The target was a DUF4377 domain-containing protein from Flavobacteriaceae. Its site spanned strands and loops, combining a run of acidic residues with patches of hydrophobic side chains.

Target sequence: MALALIVILTFSNCSGDDSFEFSPDPTCGRNINFIVEVIPEGAGIVNRSEYVNSFGLNGLMPFQVIEYFAIPADGYQFIKWDLAPIADREENPISLIPCDINPVYTTVRIKAIFELREE

Starting antibody Fv: VH: QVHLVQSGSELKKPGASVKVSCKASGYTFKYRTIKWVRQAPGQGLEWMGWISTDSGKTAYAQGFTGRFVFSLDTSVDTAFLEISSLKTEDTGIYYCATGGYSPDPDDPSYYDALAVWGRGTLVTVSS VL: QSVLTQPPSASGTPGQSVNISCSGSSSIFGRRDVYWYQQLPGTAPKLLIYRDDERPSGVPDRFSGSKSDTSASLAISGLRSEDEADYYCATKNSFLNSYLFGGGTKLTVL

Here is the predicted structure of the unmutated complex.
């Protein structure tokens, strides 16, 4: 029952199998409010996508991946992500994995920093 | 071309201080964090931490939170590592490094590895 | 002690293929990208592989990377004498923007 996830709202249980596997929560119990800003206003947009990846035990260990992709407006270039309370990042896109975020944090602020491109 | 040019070798006695420089060229300095890596003689690479060249925010790995200080002079696109109260165990090569980026503004792809390295600065601490 | 374990040495003959392994816990390898660095004698490290299996511009395609749940591997095909170097795996902790290096593998080409 590789797809028996806690998130599935678990239609249930099948008969005849003595092994009962936990369905790991791909967010690892994190309930994080991600707040996205573009700096300066109008300098670009931020696309968000998400998927669930997996590892171990034939893929029974799922984890959520959230990707943010900063896209500059005409004349601007992407500089960095100012992330709080986590570390600043320079790559674009970035991947954030809720399972890796310290559980004391319930809000992550994501500022995409752009500047005018020098010609 | 992106370059990190590091200062020359240093020979110091225990208890002294040293300041290693890392001058960046070929890119806009505030766009990339400077990372520091140590390599003791005959040993592997050891992560030390980073400094944000935009804000000056620093992070230090376990074991580097005391006598090791990262700093910047943004007027000359230069990062520094200062080590105070030198010990013989501080002997090693100190590298600065930074990430790569795509030069094409329409392809914002970027890899987040340590793509550009300085040559390293040998610091020798002996009595 | 390193969280990432590499064999201290490896060897091969010109023209052969070699693999250099990097082992760690499944919770780390399953969620973190792997990087490989080459360090020729007396030189700074050079990026060979990023994000498990990507090559930067200028790295020959005879270098390739792979990753499983508990290990990563650098493969070098068509081994040449200039490949004699130390090789380091690394992972990145995105929360801390920090790297963790393996202990390194000295490759000897016989």
């Amino acid at each position: 029952m590789a797809l028996a996830l806690i998130v599935i709202l678990t239609f249930s249980n099948c008969s005849g199998d003595d092994s009962f596997e936990f369905s790991p929560d791909p967010t690892c119990g994190r309930n994080i409010n991600f707040i996205v800003e573009v700096i300066p206003e109008g300098a670009g947009i931020v696309n968000r996508s998400e998927y669930v990846n997996s590892f171990g035990l034939n893929g029974l260990m799922p984890f959520q991946v959230i990707e943010y992709f900063a896209i500059p407006a005409d004349g601007y270039q992407f500089i960095k992500w100012d992330l709080a309370p986590i570390a600043d990042r320079e790559e674009n896109p970035i991947s954030l994995i809720p399972c890796d975020i310290n559980p004391v944090y319930t809000t992550v602020r994501i500022k995409a920093i752009f500047e005018l491109r020098e010609e | 071309q992106v370059h990190l040019v590091q200062s020359g070798s240093e020979l110091k006695k225990p208890g002294a201080s040293v300041k290693v420089s890392c001058k960046a060229s070929g890119y806009t300095f505030k766009y990339r964090t400077i990372k520091w890596v140590r390599q003791a003689p005959g040993q592997g690479l050891e992560w030390m931490g980073w400094i944000s060249t935009d804000s000056g925010k620093t992070a230090y790995a376990q074991g580097f939170t005391g006598r090791f200080v990262f700093s910047l002079d943004t007027s000359v696109d230069t990062a520094f590592l200062e080590i105070s109260s030198l010990k013989t165990e501080d002997t090693g090569i100190y590298y600065c490094a930074t990430g790569g980026y795509s030069p094409d503004p329409d392809d914002p792809s970027y890899y987040d590895a340590l793509a550009v390295w300085g040559r390293g600065t040998l610091v020798t601490v002996s009595s | 002690q390193s969280v990432l374990t590499q064999p201290p040495s490896a060897s091969g003959t010109p023209g052969q293929s070699v693999n250099i392994s990097c082992s760690g816990s499944s919770s780390i390898f399953g969620r973190r990208d792997v990087y490989w660095y080459q360090q020729l004698p007396g030189t700074a490290p050079k990026l060979l592989i990023y994000r498990d299996d990507e090559r930067p511009s200028g790295v020959p395609d005879r270098f390739s990377g792979s990753k499983s749940d508990t290990s990563a591997s650098l493969a070098i095909s068509g081994l040449r004498s200039e490949d004699e170097a130390d090789y380091y795996c690394a992972t990145k902790n995105s929360f801390l923007n920090s790297y963790l290096f393996g202990g390194g593998t000295k490759l000897t080409v016989l």

Binder residues are marked HC (heavy chain) or LC (light chain) and numbered sequentially along each chain; unmarked residues belong to the target. Nothing was measured: the structures were predicted, and every outcome came from comparing the modelled interfaces.

The first step changed HC tyrosine 31 to phenylalanine in CDR-H1, where the tyrosine lay against Gln77 and Ile79 and hydrogen-bonded to Gln77. Predicted binding was essentially unchanged, and the starting sequence remained the working design. Phenylalanine lost the hydrogen bond but kept both packing contacts, suggesting that the hydroxyl added little at this stage.

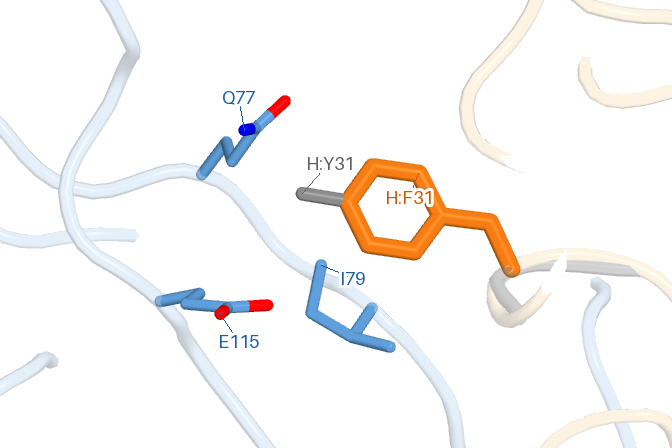
HC tyrosine 31 to phenylalanine, with the old side chain in gray, the new one in orange, and target residues Gln77, Ile79 and Glu115 in blue. In every panel, a dashed line is a polar contact in that particular model; some don't hold up in repeat predictions, and the text doesn't count them.

The second step changed HC aspartate 54 to glutamine. This CDR-H2 aspartate rested against Lys80 and formed a salt bridge with it. The variant was expected to be a much weaker binder and was set aside. It could not be placed reliably on the target, but a neutral amide cannot replace a charge pair, so the salt bridge was probably an important anchor.

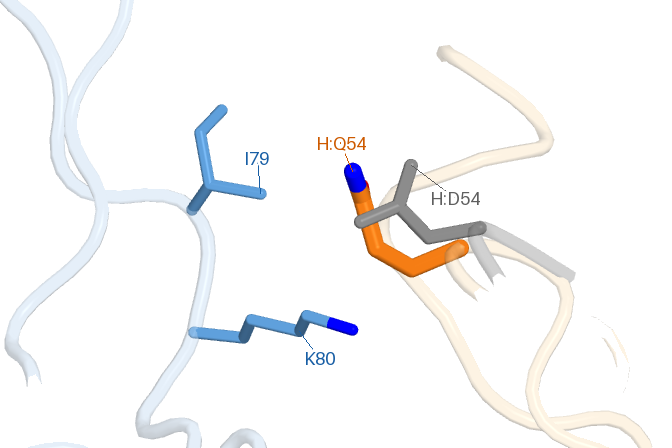
HC aspartate 54 to glutamine, overlaid on the earlier pose beside Ile79 and Lys80.

The third step combined HC tyrosine 101 to lysine with LC arginine 31 to tyrosine. The former, in CDR-H3, had no consistent target contact, while the CDR-L1 arginine touched Phe63, Ile97 and Cys99 and paired with Asp100. Predicted binding was stronger, and both changes entered the working design. LC Tyr31 gave up the salt bridge but packed against all four residues and Phe55 as well, whereas HC Lys101 found no lasting partner. An aromatic ring plausibly suited this largely hydrophobic patch, although the two changes were not tested separately.

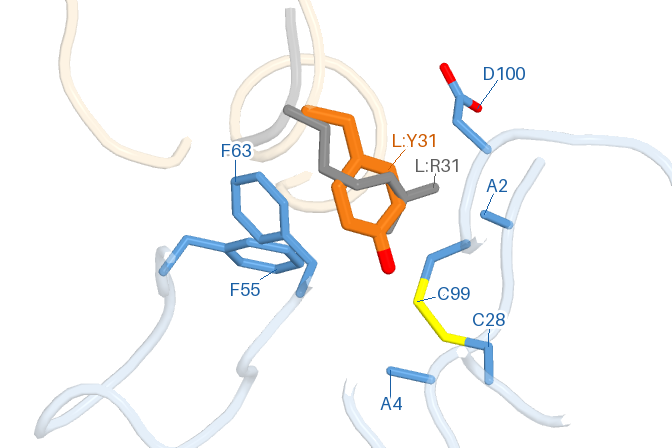
LC arginine 31 to tyrosine, with Phe55, Phe63, Cys99 and Asp100.

Next came HC tyrosine 31 to isoleucine with LC glycine 30 to aspartate. The tyrosine now contacted Ile79 and hydrogen-bonded to Glu115, and the CDR-L1 glycine grazed Phe55 and Phe63. The pair was expected to reduce affinity sharply and was dropped. No dependable pose emerged. Losing the flat aromatic ring, placing a charge beside two phenylalanines, or both could have been responsible.

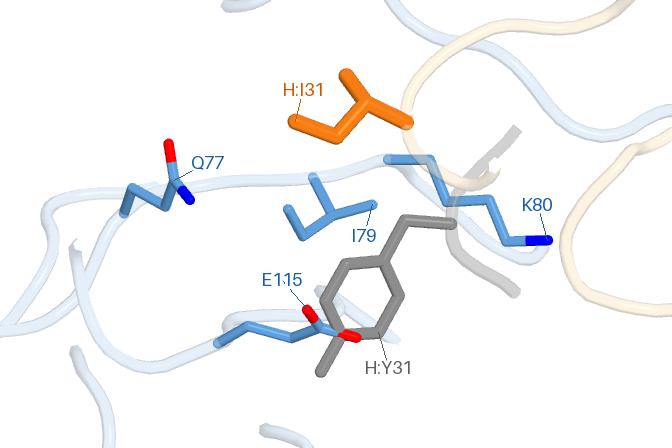
HC tyrosine 31 to isoleucine, with Gln77, Ile79, Lys80 and Glu115.

The fifth step changed HC arginine 32 to glutamate and LC tyrosine 31 back to arginine. The CDR-H1 arginine only brushed Glu90, while the tyrosine covered the patch around Phe63. Predicted binding was much weaker, and neither change was kept. The modelled complex was too uncertain to show contacts. Glutamate may have repelled Glu90, and the reversion presumably gave up the tyrosine's broader packing.

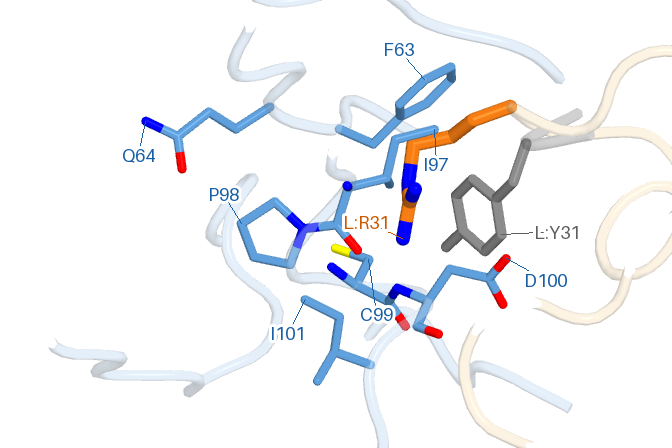
LC tyrosine 31 to arginine, overlaid on the earlier pose near Phe63, Ile97, Cys99 and Asp100.

The sixth step changed LC phenylalanine 95 to leucine in CDR-L3, where the ring sat among Ile86, Ile101, Tyr105 and Val108. This variant was expected to be a weaker binder, so phenylalanine stayed. Leucine reached only the two isoleucines, and elsewhere HC Lys57 lost a salt bridge to Asp82. The pocket apparently needed the ring's size as well as its hydrophobicity.

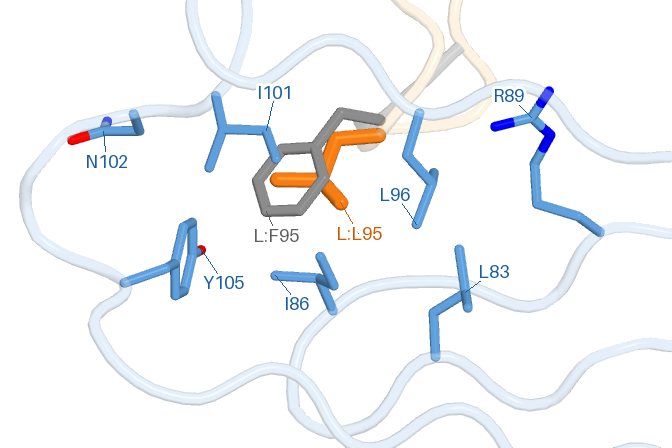
LC phenylalanine 95 to leucine, with Leu83, Ile86, Ile101 and Tyr105.

In CDR-H2, the seventh step changed HC serine 52 to histidine, replacing a hydrogen-bond partner of Asp88. Predicted binding was weaker, and the serine was retained. Histidine still bonded to Asp88 and also pressed against it, but the binder shifted, losing contacts with Lys80, Phe55 and Gly56. The larger side chain probably could not fit without disturbing the rest of the interface.

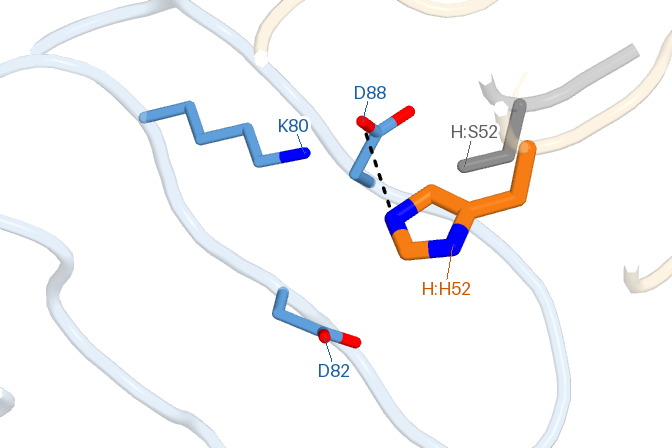
HC serine 52 to histidine, with Lys80, Asp82 and Asp88.

The eighth step changed HC proline 103 to threonine, HC aspartate 104 to asparagine and HC serine 109 to arginine in CDR-H3, plus LC asparagine 93 to aspartate in CDR-L3. The first two had no stable target contact, the serine hydrogen-bonded to the Asn92 backbone, and LC Asn93 lightly touched Asp100. The set was expected to enhance affinity greatly, and all four were carried forward.

HC Arg109 lay against Phe69, and the unchanged HC Asp106 gained a salt bridge to Arg117. HC Thr103 and HC Asn104 had no steady partners in this model, while LC Asp93 sat near the like-charged Asp100. A more positive, perhaps rearranged CDR-H3 may have suited the acidic target, but no single change could be credited.

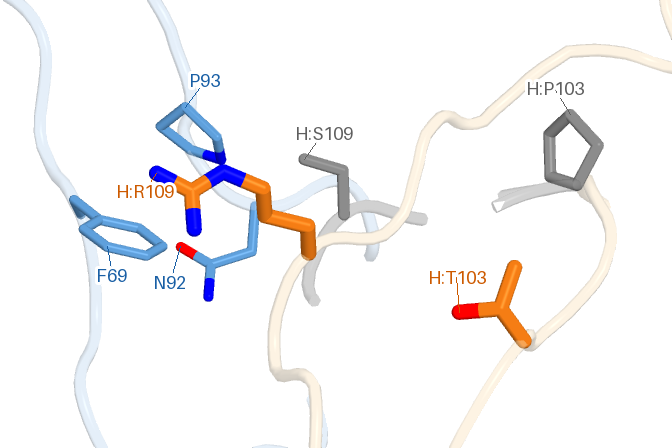
HC serine 109 to arginine and HC proline 103 to threonine, with Phe69, Asn92 and Pro93.

The ninth step changed HC aspartate 112 to serine. This CDR-H3 aspartate touched Glu91, with its charge close to those of both Glu90 and Glu91. Predicted binding was much weaker, so the aspartate stayed. Serine contacted both glutamates and hydrogen-bonded to Glu90, so the local contacts did not explain the result. Contacts with Asp82, Phe55 and Cys99 were lost elsewhere, hinting that the aspartate helped set the loop's shape or the binder's orientation.

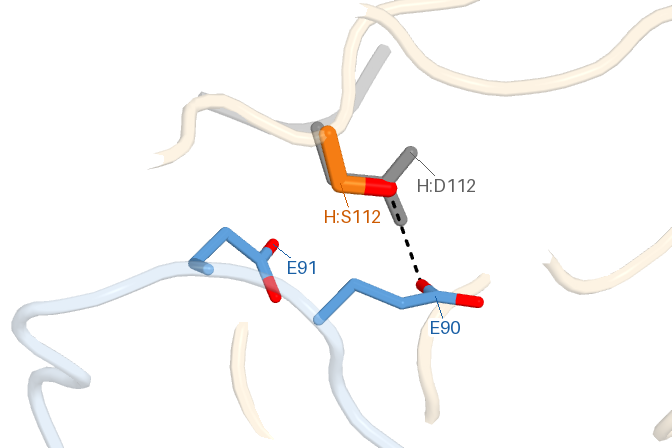
HC aspartate 112 to serine, with Glu90 and Glu91.

The tenth step changed LC glycine 30 to lysine, at the fringe of Phe55 and Phe63. The change was expected to reduce affinity and was not adopted. Lysine packed against both rings, but LC Ser26 left Phe55, and HC Lys57 lost its salt bridges to Asp82 and Asp88. Together with the earlier aspartate variant, this suggested that added bulk or charge fitted poorly here.

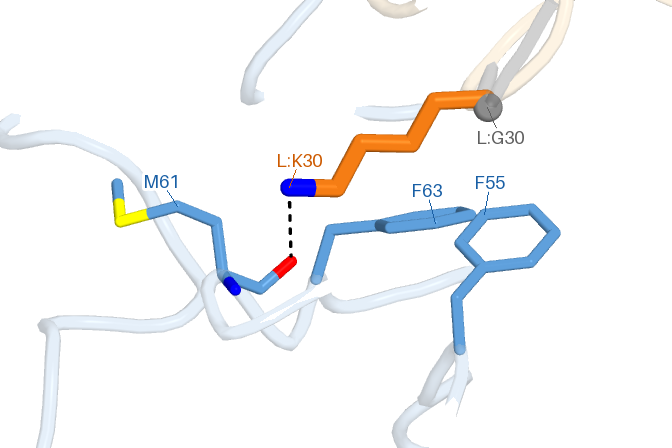
LC glycine 30 to lysine, with Phe55, Met61 and Phe63.

The eleventh step changed LC asparagine 97 to glycine in CDR-L3. The asparagine hydrogen-bonded to the Asp88 backbone and leaned on Arg89. The variant was expected to be a stronger binder and became the working design. Glycine hardly reached Arg89, but CDR-H2 gained contacts: HC Ser52 packed against Asp88, HC Ser55 hydrogen-bonded to it, and HC Lys57 met Ala87. Removing the side chain likely let this stretch of the target settle against the heavy chain.

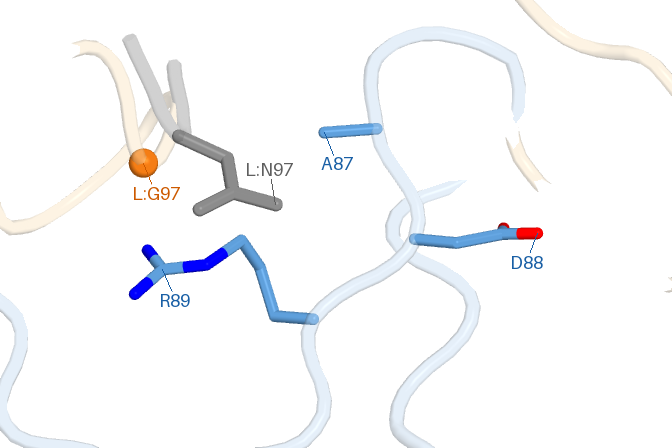
LC asparagine 97 to glycine, with Ala87, Asp88 and Arg89.

The twelfth step changed HC lysine 30 to leucine, HC tyrosine 31 to phenylalanine, HC lysine 57 to asparagine and HC aspartate 112 to asparagine. HC Lys30 paired with Glu115, and HC Lys57 with Asp82 and Asp88. The tyrosine by then hydrogen-bonded to Gln77, Glu115 and Glu118, and the aspartate still bordered Glu90 and Glu91. Predicted binding was far weaker, and the set was discarded. No trustworthy pose was found. Removing two lysines that paired with target acids was a plausible cause, though the other changes could also have contributed.

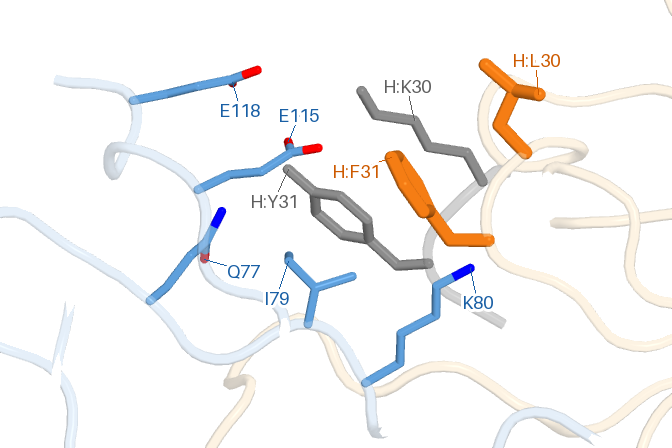
HC tyrosine 31 to phenylalanine and HC lysine 30 to leucine, with Gln77, Ile79, Glu115 and Glu118.

The thirteenth step joined HC proline 105 to tyrosine with LC tyrosine 31 to phenylalanine, LC arginine 32 to asparagine and LC leucine 96 to glycine. The CDR-H3 proline rested on Gln77 and Arg117. In CDR-L1, the tyrosine covered the Phe63 patch and the arginine paired with Asp100, while the CDR-L3 leucine skimmed Ile86, Ala87, Arg89 and Tyr105. The result was expected to be a much weaker binder and was not kept. Both new aromatic residues preserved their predecessors' contacts, but LC Asn32 scarcely reached Asp100. That lost salt bridge, or a looser CDR-L3 with adjacent glycines, may have been the cost.

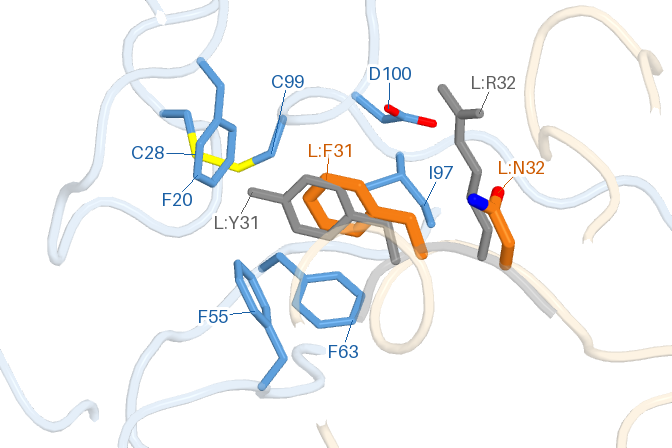
LC tyrosine 31 to phenylalanine and LC arginine 32 to asparagine, with Phe20, Phe55, Phe63 and Asp100.

The fourteenth step changed LC serine 94 to phenylalanine, at a CDR-L3 position whose backbone hydrogen-bonded to Arg89. This was expected to reduce affinity substantially, and serine remained. Phenylalanine kept that bond and added packing with Ser95 and Leu96, but heavy-chain contacts with Ala87, Gln77 and Arg117 were lost. The ring probably gained its place at the expense of the heavy chain's fit.

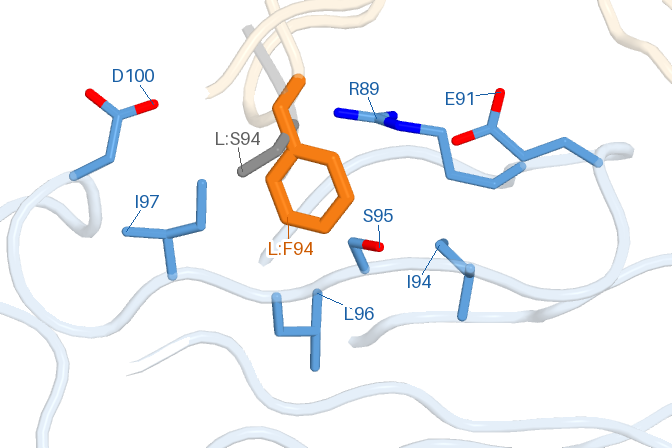
LC serine 94 to phenylalanine, with Arg89, Ser95 and Leu96.

The best design overall was the one reached in the eleventh step, with a confidently modelled interface and much stronger predicted binding than the start. It carried the new residues HC Lys101, HC Thr103, HC Asn104, HC Arg109, LC Tyr31, LC Asp93 and LC Gly97.

Final sequence: VH: QVHLVQSGSELKKPGASVKVSCKASGYTFKYRTIKWVRQAPGQGLEWMGWISTDSGKTAYAQGFTGRFVFSLDTSVDTAFLEISSLKTEDTGIYYCATGGKSTNPDDPRYYDALAVWGRGTLVTVSS VL: QSVLTQPPSASGTPGQSVNISCSGSSSIFGYRDVYWYQQLPGTAPKLLIYRDDERPSGVPDRFSGSKSDTSASLAISGLRSEDEADYYCATKDSFLGSYLFGGGTKLTVL

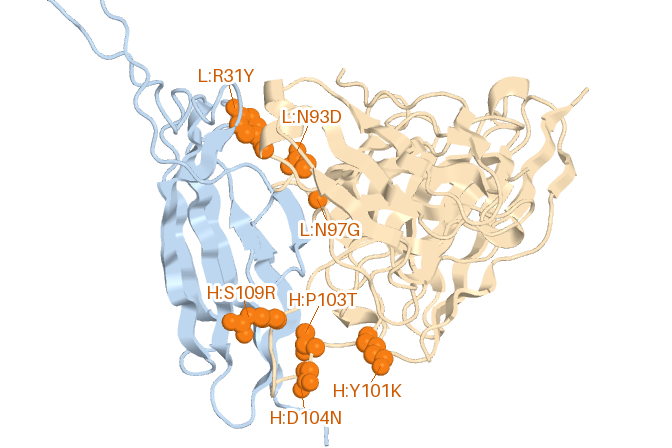
The whole final complex, with the target in pale blue, the binder in pale orange, and side chains that differ from the start as orange spheres.

For this target, the predictions favored aromatic packing supported by charge pairs. The hydrophobic patches suited a phenylalanine at LC 95, against Ile86, Ile101 and Tyr105, and probably a tyrosine at LC 31, against Phe55 and Phe63. The clearest charge preference was an acid at HC 54 facing Lys80. Basic side chains at HC 30, HC 32, HC 57 and LC 32 faced target acids, though their support came only from combined changes, as did that for the revised CDR-H3 with HC Arg109 on Phe69.

The predictions also favored small residues at several positions: serine at HC 52 and LC 94, and glycine at LC 30 and LC 97. They argued against adding bulk there, since local contacts came with losses elsewhere, and against removing HC Asp112 merely because it sat beside other acids.